Q: The target is an antitoxin Xre/MbcA/ParS-like toxin-binding domain-containing protein from Pseudomonadota.

Target sequence: MATTGFLHQVISDEGFIAANTLAKVLHITQNDLAEVTGLSRDSVTKSARCKSRSTQARLRDTVEIINRVAEWSGGVGRAFAWFRSQPLPSFGDKTAEDLVKEGRAEAVKAYLARIADGGYA

Starting nanobody, numbered sequentially: EVQLVESGGGLVQAGGSLRLSCAASGFTFEFAKMGWYRQAPGKQRVVVASILLGVFTDYANSVKGRFTISRDNAKNTVYLQMNSLKPEDTAVYYCARAASPSSYEADSWGQGTQVTVSS

The two are predicted to dock like this:
């Protein structure tokens, strides 16, 4: 169960995502996390800013997408690499990272739901 | 209906290479986990390699480093590049669609292509 610990590692009992913890789990800096998520540096580094509704929504979208893919890839590292680097032909070769930064995380989640169905027509 | 058509099998000397292809139709290929399985004489059909999302590959230990699975979603085709072939690789090779992204159970099969590796 390669993904069992990911959500427990990054989401607190209160339902907040700690950006510093997420960056550590993904093996990147907080500045890199800001770039990946399309958040400002202050939004990921300053506690009050990190807990804002909009910042938490972006972090949650990022985490949910990575977690879903990690269930299939065998690990968070592989899922994160996919998130950042894999062009998605259904979206004009944009990556999941690109789509999240554009505010289209729900389109990515819908895409992944179709993969969960195994490609059935 | 789902159709999977393998090609590229044949007779090859030990140490040689073959590239298997599987043309797929009847489903949304991009969203499917695809695999290659093989059945050696007198043995059960076993998974050799699988691929999901173009990048998430898994291999049987006996073929790691020698075989490479890949896919071309524009052509609805999955490939198995087999290098450094050994007589033990002699089998019928089947293309298959996995029942789910998490499963090695197949729900659809091709007819198979024979690979024979001579010593």
């Amino acid at each position: 169960m390669a993904t069992t610990g990911f959500l427990h590692q990054v989401i607190s009992d209160e339902g907040f995502i700690a950006a510093n913890t997420l960056a550590k789990v993904l093996h990147i800096t907080q500045n890199d996390l800001a770039e990946v998520t399309g958040l400002s540096r202050d939004s990921v580094t300053k506690s009050a800013r990190c807990k804002s509704r909009s910042t938490q929504a972006r972090l949650r979208d990022t985490v949910e997408i990575i977690n879903r893919v990690a269930e299939w890839s065998g690990g968070v590292g592989r899922a994160f690499a996919w998130f950042r680097s894999q062009p998605l032909p259904s979206f004009g070769d944009k990556t999941a990272e690109d789509l999240v930064k554009e505010g289209r995380a729900e389109a990515v989640k819908a895409y992944l739901a179709r993969i969960a169905d195994g490609g059935y027509a | 209906e789902v159709q999977l058509v393998e090609s590229g099998g044949g007779l090859v000397q030990a140490g040689g290479s073959l590239r298997l292809s599987c043309a797929a139709s009847g489903f949304t290929f991009e969203f499917a986990k695809m695999g290659w399985y093989r059945q050696a004489p007198g043995k059960q059909r076993v998974v050799v390699a699988s691929i999901l999302l173009g990048v998430f590959t898994d291999y049987a230990n006996s073929v790691k480093g020698r075989f490479t699975i890949s896919r071309d979603n524009a052509k609805n085709t999955v490939y198995l590049q087999m290098n450094s072939l050994k007589p033990e690789d002699t089998a019928v090779y089947y293309c298959a669609r996995a029942a789910s992204p998490s499963s090695y159970e197949a729900d659809s099969w091709g007819q198979g292509t024979q690979v024979t590796v001579s010593s």

All structures and effects on binding here are computed rather than measured.

Will T28Q/F56H let the nanobody engage the target more strongly?

A: No, less strongly, by prediction. In the starting design, our template, Thr28 in CDR1 makes a backbone hydrogen bond with target Gly119, and Phe56 in CDR2 nestles against target Val69, Ser73, Arg78 and Trp82. The variant has no reliable pose. Polar histidine may suit that partly hydrophobic patch poorly, but neither change is isolated.

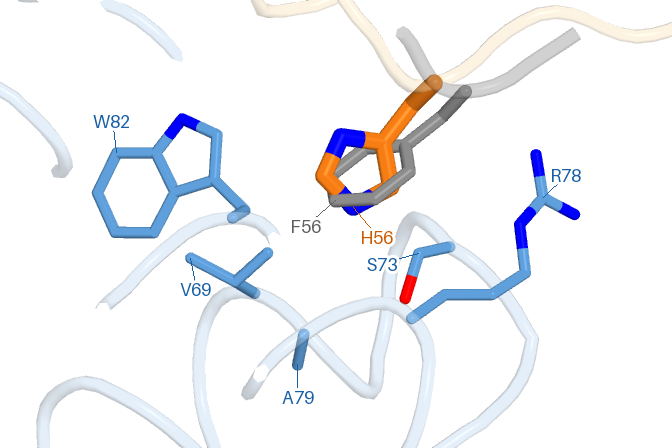
F56H beside target Val69, Ser73, Arg78 and Trp82, with the old side chain gray, the new one orange and target residues blue. These views use one predicted model apiece and draw its polar contacts as dashes; the discussion ignores those that don't recur across predictions.

Q: Is binding preserved in the L53I/D107F variant?

A: Yes, predicted binding is essentially preserved, and the template stays. Its Leu53 rests against target Trp82 and Ile115, while its Asp107 in CDR3 hydrogen-bonds to target Tyr120. Isoleucine remains hydrophobic, whereas phenylalanine cannot make that side-chain bond. The bond may be dispensable, though the variant's placement is uncertain.

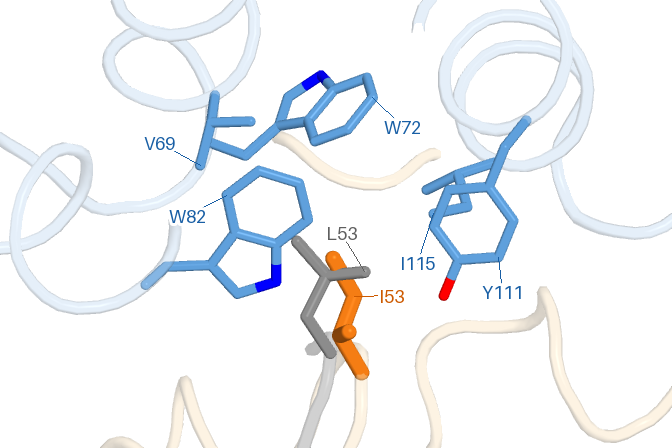
L53I among target Trp72, Trp82, Tyr111 and Ile115.

Q: What happens to binding with A99V/P101E?

A: It is expected to go down. In CDR3, Ala99 only grazes target Tyr120, but Pro101 lies against target Trp72, Ile115 and Ala116. A charge on that nonpolar surface could be costly, although the changes come together and their new contacts are unresolved.

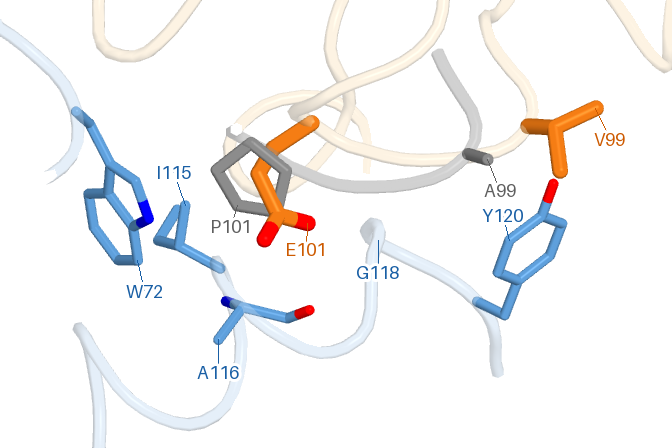
A99V/P101E near target Trp72, Ile115, Ala116 and Tyr120.

Q: Does F27G represent an improvement in binding?

A: No, a predicted regression. The nanobody's Phe27 only brushes target Gly119 and Ala121, so lost contact explains little, and the variant cannot be placed reliably. Replacing a large ring with flexible glycine may loosen CDR1.

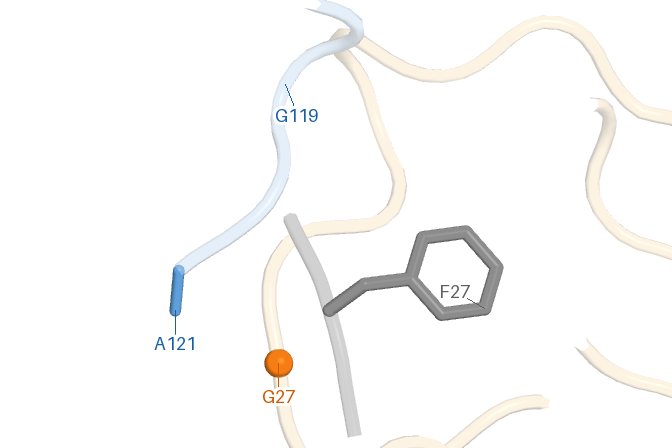
F27G near target Gly119 and Ala121.

Q: Does F31E confer improved recognition of the target?

A: Yes, modelled recognition improves, and this becomes the template. Phe31 in CDR1 lies against target Tyr111, Arg114 and Ile115. Glutamate keeps the last two contacts and adds a salt bridge to Arg114. That charge pairing plausibly outweighs the loss of the nanobody's Asp107 hydrogen bond to target Tyr120.

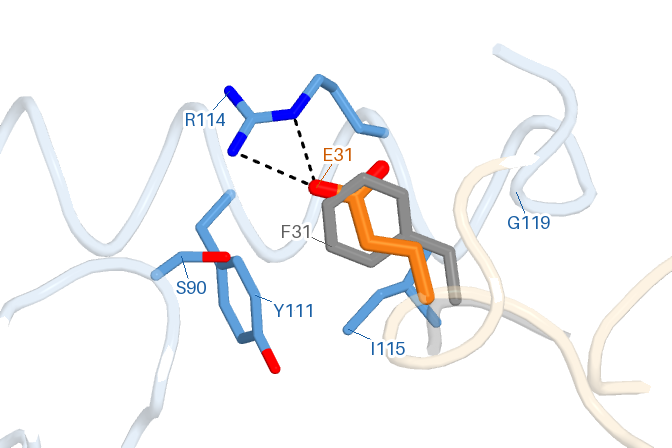
F31E beside target Tyr111, Arg114 and Ile115.

Q: Will E30N/V55Y let the nanobody engage more strongly?

A: No, predicted binding is far weaker. The template's Glu30 touches target Pro89 and hydrogen-bonds to Ser90 and Tyr111, while its Val55 skims target Arg78, Trp82 and Gln86. No dependable pose emerges. The shorter, neutral asparagine may break those bonds, or tyrosine may crowd CDR2.

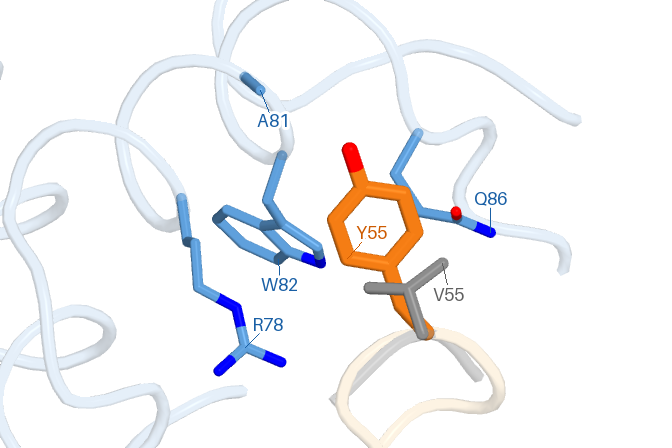
V55Y near target Arg78, Trp82 and Gln86.

Q: Is binding preserved with E31F/A98L?

A: Yes, computed binding is about the same, and the template is kept. Restoring the nanobody's Phe31 trades the salt bridge to target Arg114 for contact with Tyr111. CDR3 position 98 makes no lasting contact as alanine or leucine. Since phenylalanine alone fares worse than glutamate, leucine may compensate indirectly.

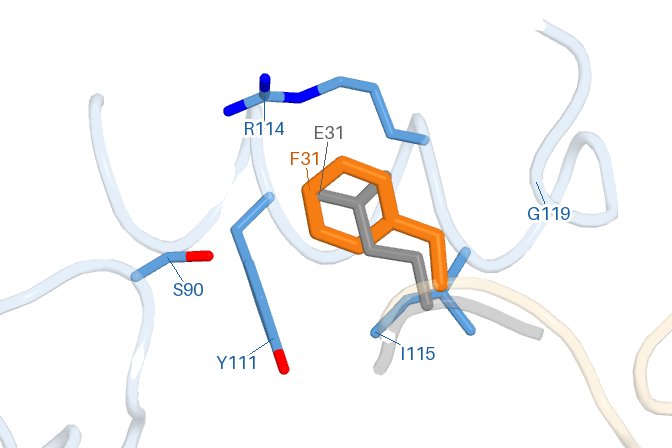
E31F beside target Tyr111, Arg114 and Ile115.

Q: What happens to binding in the G54D/A99K variant?

A: It is predicted to go up, and both changes enter the template. In CDR2, Gly54 has no stable contact, whereas aspartate hydrogen-bonds to target Gln86. In CDR3, Ala99 grazes target Gly118, and lysine also brushes Asp117, an opposite charge. Either change could help, even though the nanobody's Glu30 loses its bond to target Tyr111.

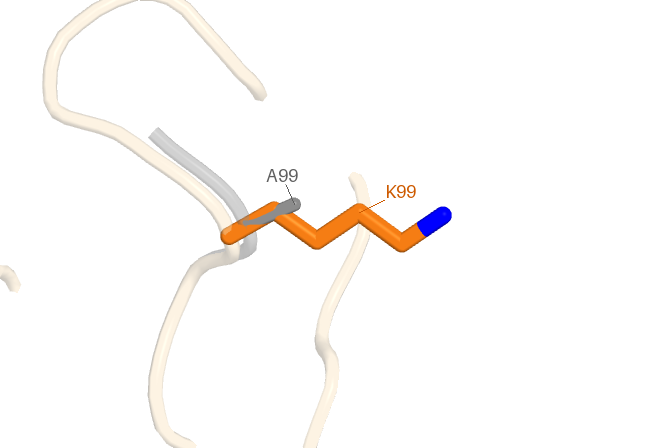
A99K, with no target residue close enough to draw.

Q: Is T57P/R97F an improvement in binding?

A: No, a large predicted regression. The template's Thr57 and Arg97 only lightly touch target Arg78 and Tyr120, respectively, and the new contacts cannot be established. Proline might distort the CDR2 backbone, or losing arginine might unsettle CDR3.

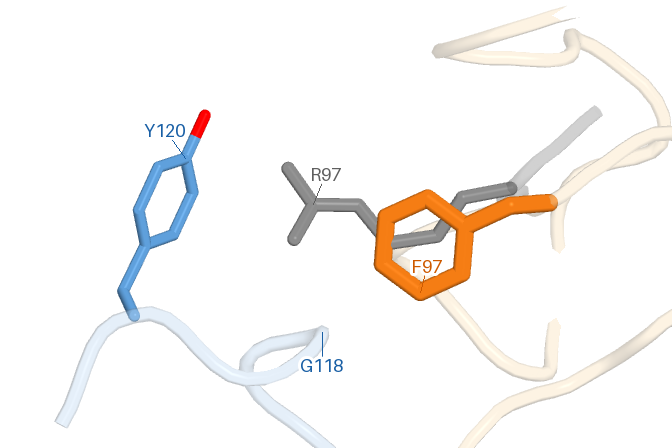
R97F near target Gly118 and Tyr120.

Q: Does D54T improve recognition?

A: Yes, computed recognition improves, so Thr54 joins the template. It exchanges aspartate's hydrogen bond to target Gln86 for packing against that residue, and the nanobody's Glu30 again bonds to target Tyr111 and now leans against it. A small neutral side chain may let both loops settle better.

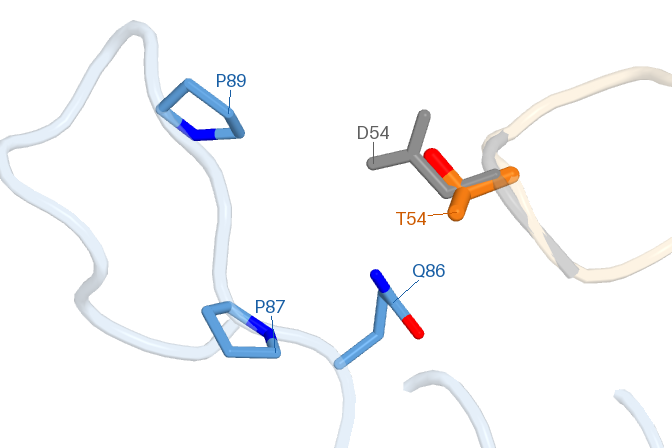
D54T beside target Gln86, Pro87 and Pro89.

Q: Will S102F let the nanobody engage more strongly?

A: No, far less strongly in the prediction. Ser102 in CDR3 just reaches target Trp72. A bulky, rigid ring may not fit there, though without a trustworthy pose this remains an inference.

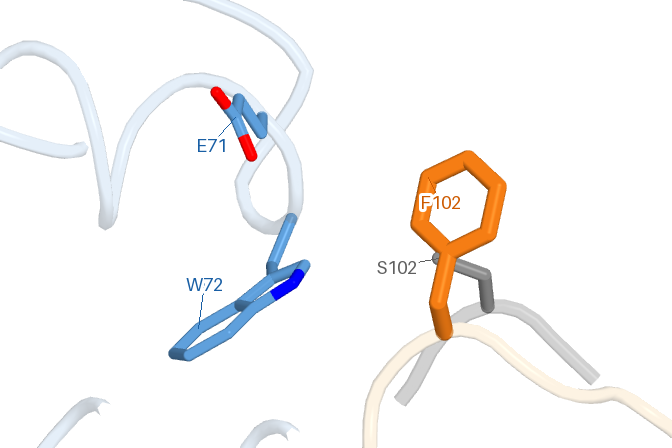
S102F laid onto the template's pose, near target Glu71 and Trp72.

Q: Is binding preserved with A98L/S100G?

A: Preserved and improved, by prediction, making this the template. Nanobody position 98 has no persistent contact before or after, and glycine gives up Ser100's faint contacts with target Ala116 and Gly118. The contacts do not explain the gain; together the changes may favor a better CDR3 shape.

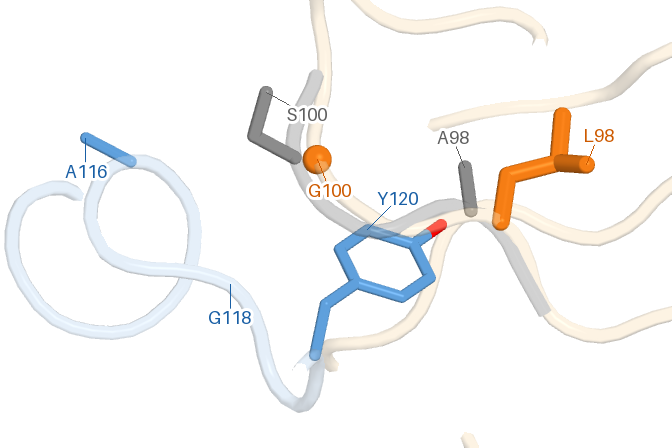
A98L/S100G near target Ala116, Gly118 and Tyr120.

Q: What happens to binding with L98G/S102L?

A: It is expected to stay put, so the template stands. The nanobody's Gly98 grazes target Gly118, where leucine makes no lasting contact, and its Leu102 sits against target Trp72 more fully than serine does. Leucine seems tolerated where phenylalanine is not, although a gain and a loss could be cancelling.

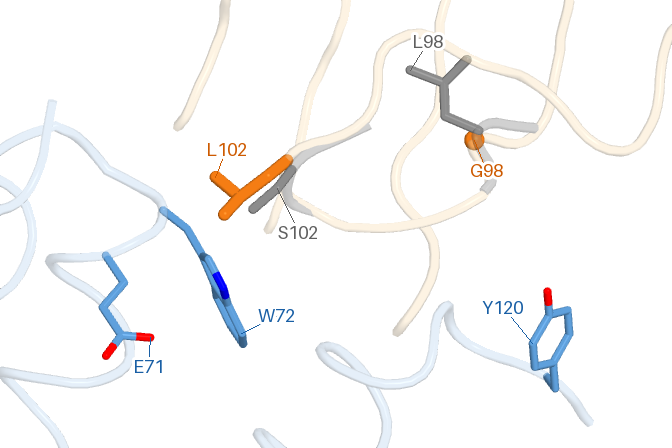
L98G/S102L near target Glu71, Trp72 and Tyr120.

Q: Does E30F/L98F represent an improvement?

A: No, a large regression in computed binding. The nanobody's Phe30 touches target Ser90 and Tyr111 but lacks glutamate's hydrogen bonds to them, and its Glu31 loses contact with Tyr111. Its Phe98 gains a backbone hydrogen bond to target Tyr120. The lost polar network is the likelier cause, though it is not isolated.

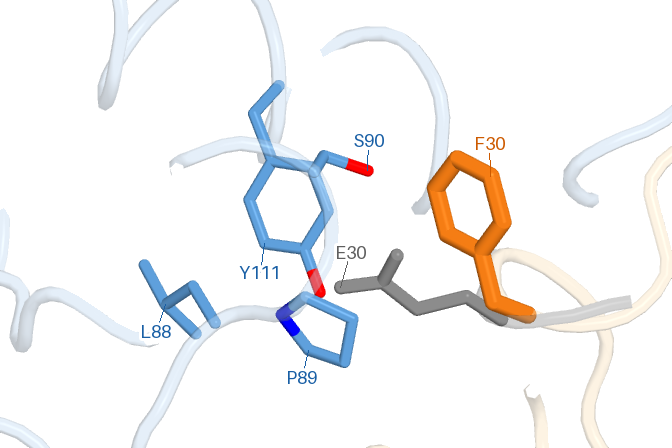
E30F beside target Pro89, Ser90 and Tyr111.

Q: Does F56N confer improved recognition?

A: No, modelled recognition worsens sharply. Asparagine touches target Trp72 and Ser73 and bonds to the Trp72 backbone, but gives up the ring's contacts with Val69, Arg78 and Trp82. The nanobody's Leu53 also leaves target Tyr111 and Ile115. New contacts from its Ala32, Thr54 and Val55 do not compensate, suggesting that the ring anchors CDR2.

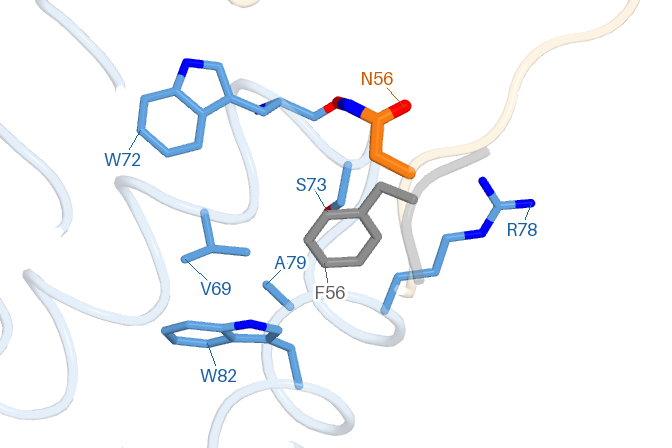
F56N among target Val69, Trp72, Ser73, Arg78 and Trp82.

Q: Will L52V/R97I let the nanobody engage more strongly?

A: No, weaker binding is expected. The template's Leu52 rests on target Trp72, whereas the shorter valine only skims Ile115. Isoleucine drops Arg97's light contacts with target Gly119 and Tyr120. Either loss could matter, despite the nanobody's Leu53 now reaching target Leu112.

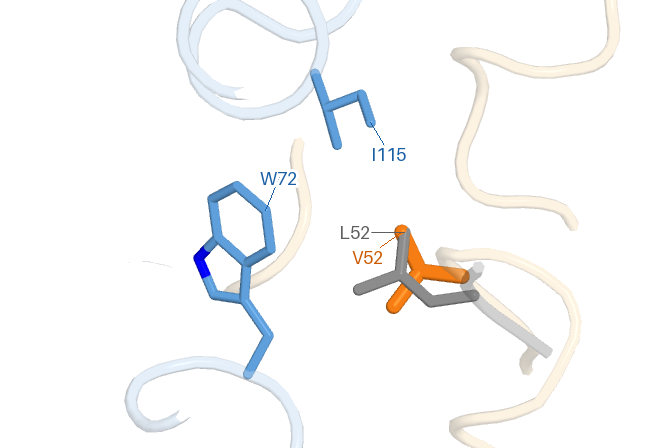
L52V near target Trp72 and Ile115.

Q: Is binding preserved with R97Y?

A: No, predicted binding is reduced. Where the nanobody's Arg97 only brushes the target, tyrosine lies against target Tyr120 and hydrogen-bonds to the backbones of Gly118 and Tyr120. These added contacts do not explain the decline; arginine may contribute through charge or by supporting CDR3.

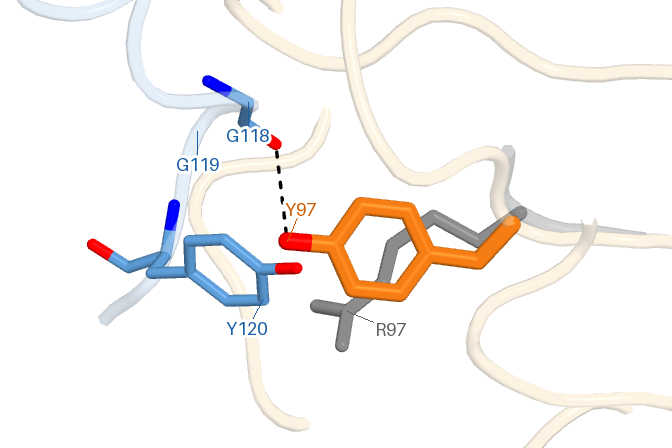
R97Y beside target Gly118, Gly119 and Tyr120.

Q: What happens to binding with F29V?

A: It is predicted to stay put, and the template is unchanged. Neither residue at this CDR1 position holds a target contact, which may explain the tolerance. The nanobody's Asn73 gains contact with target Pro89, without evident benefit.

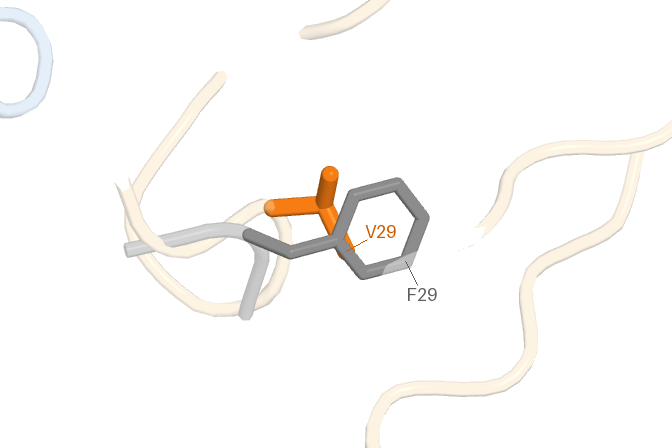
F29V, with no target residue close enough to draw.

Q: Which design is best overall?

A: The one carrying F31E/G54T/A98L/A99K/S100G: EVQLVESGGGLVQAGGSLRLSCAASGFTFEEAKMGWYRQAPGKQRVVVASILLTVFTDYANSVKGRFTISRDNAKNTVYLQMNSLKPEDTAVYYCARLKGPSSYEADSWGQGTQVTVSS

Its predicted binding is far better than the starting design's, with moderate confidence in the modelled interface.

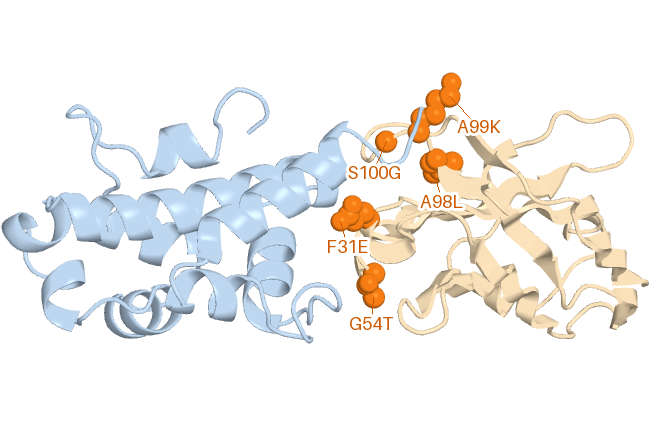
The final complex, with the target pale blue, the nanobody pale orange and side chains that differ from the start as orange spheres.

Q: What does this target want from a binder?

A: The predictions favor two acidic residues in CDR1: Glu30 to hydrogen-bond with target Ser90 and Tyr111, and Glu31 to pair with target Arg114. In CDR2 they favor aromatic Phe56 against target Val69, Ser73, Arg78 and Trp82, and small, neutral Thr54 against target Gln86. The nanobody's nonpolar Leu52, Leu53 and Pro101 together cover the surface around target Trp72, Trp82 and Ile115.

In CDR3 they favor keeping Arg97, with Leu98 and Gly100 as a pair, although these make little direct contact. They argue against polar replacements at nanobody position 56, glycine at 27 and phenylalanine at 102. Less certainly, because those changes come paired, they also discourage replacing Glu30, shortening Leu52 or putting a charge at 101.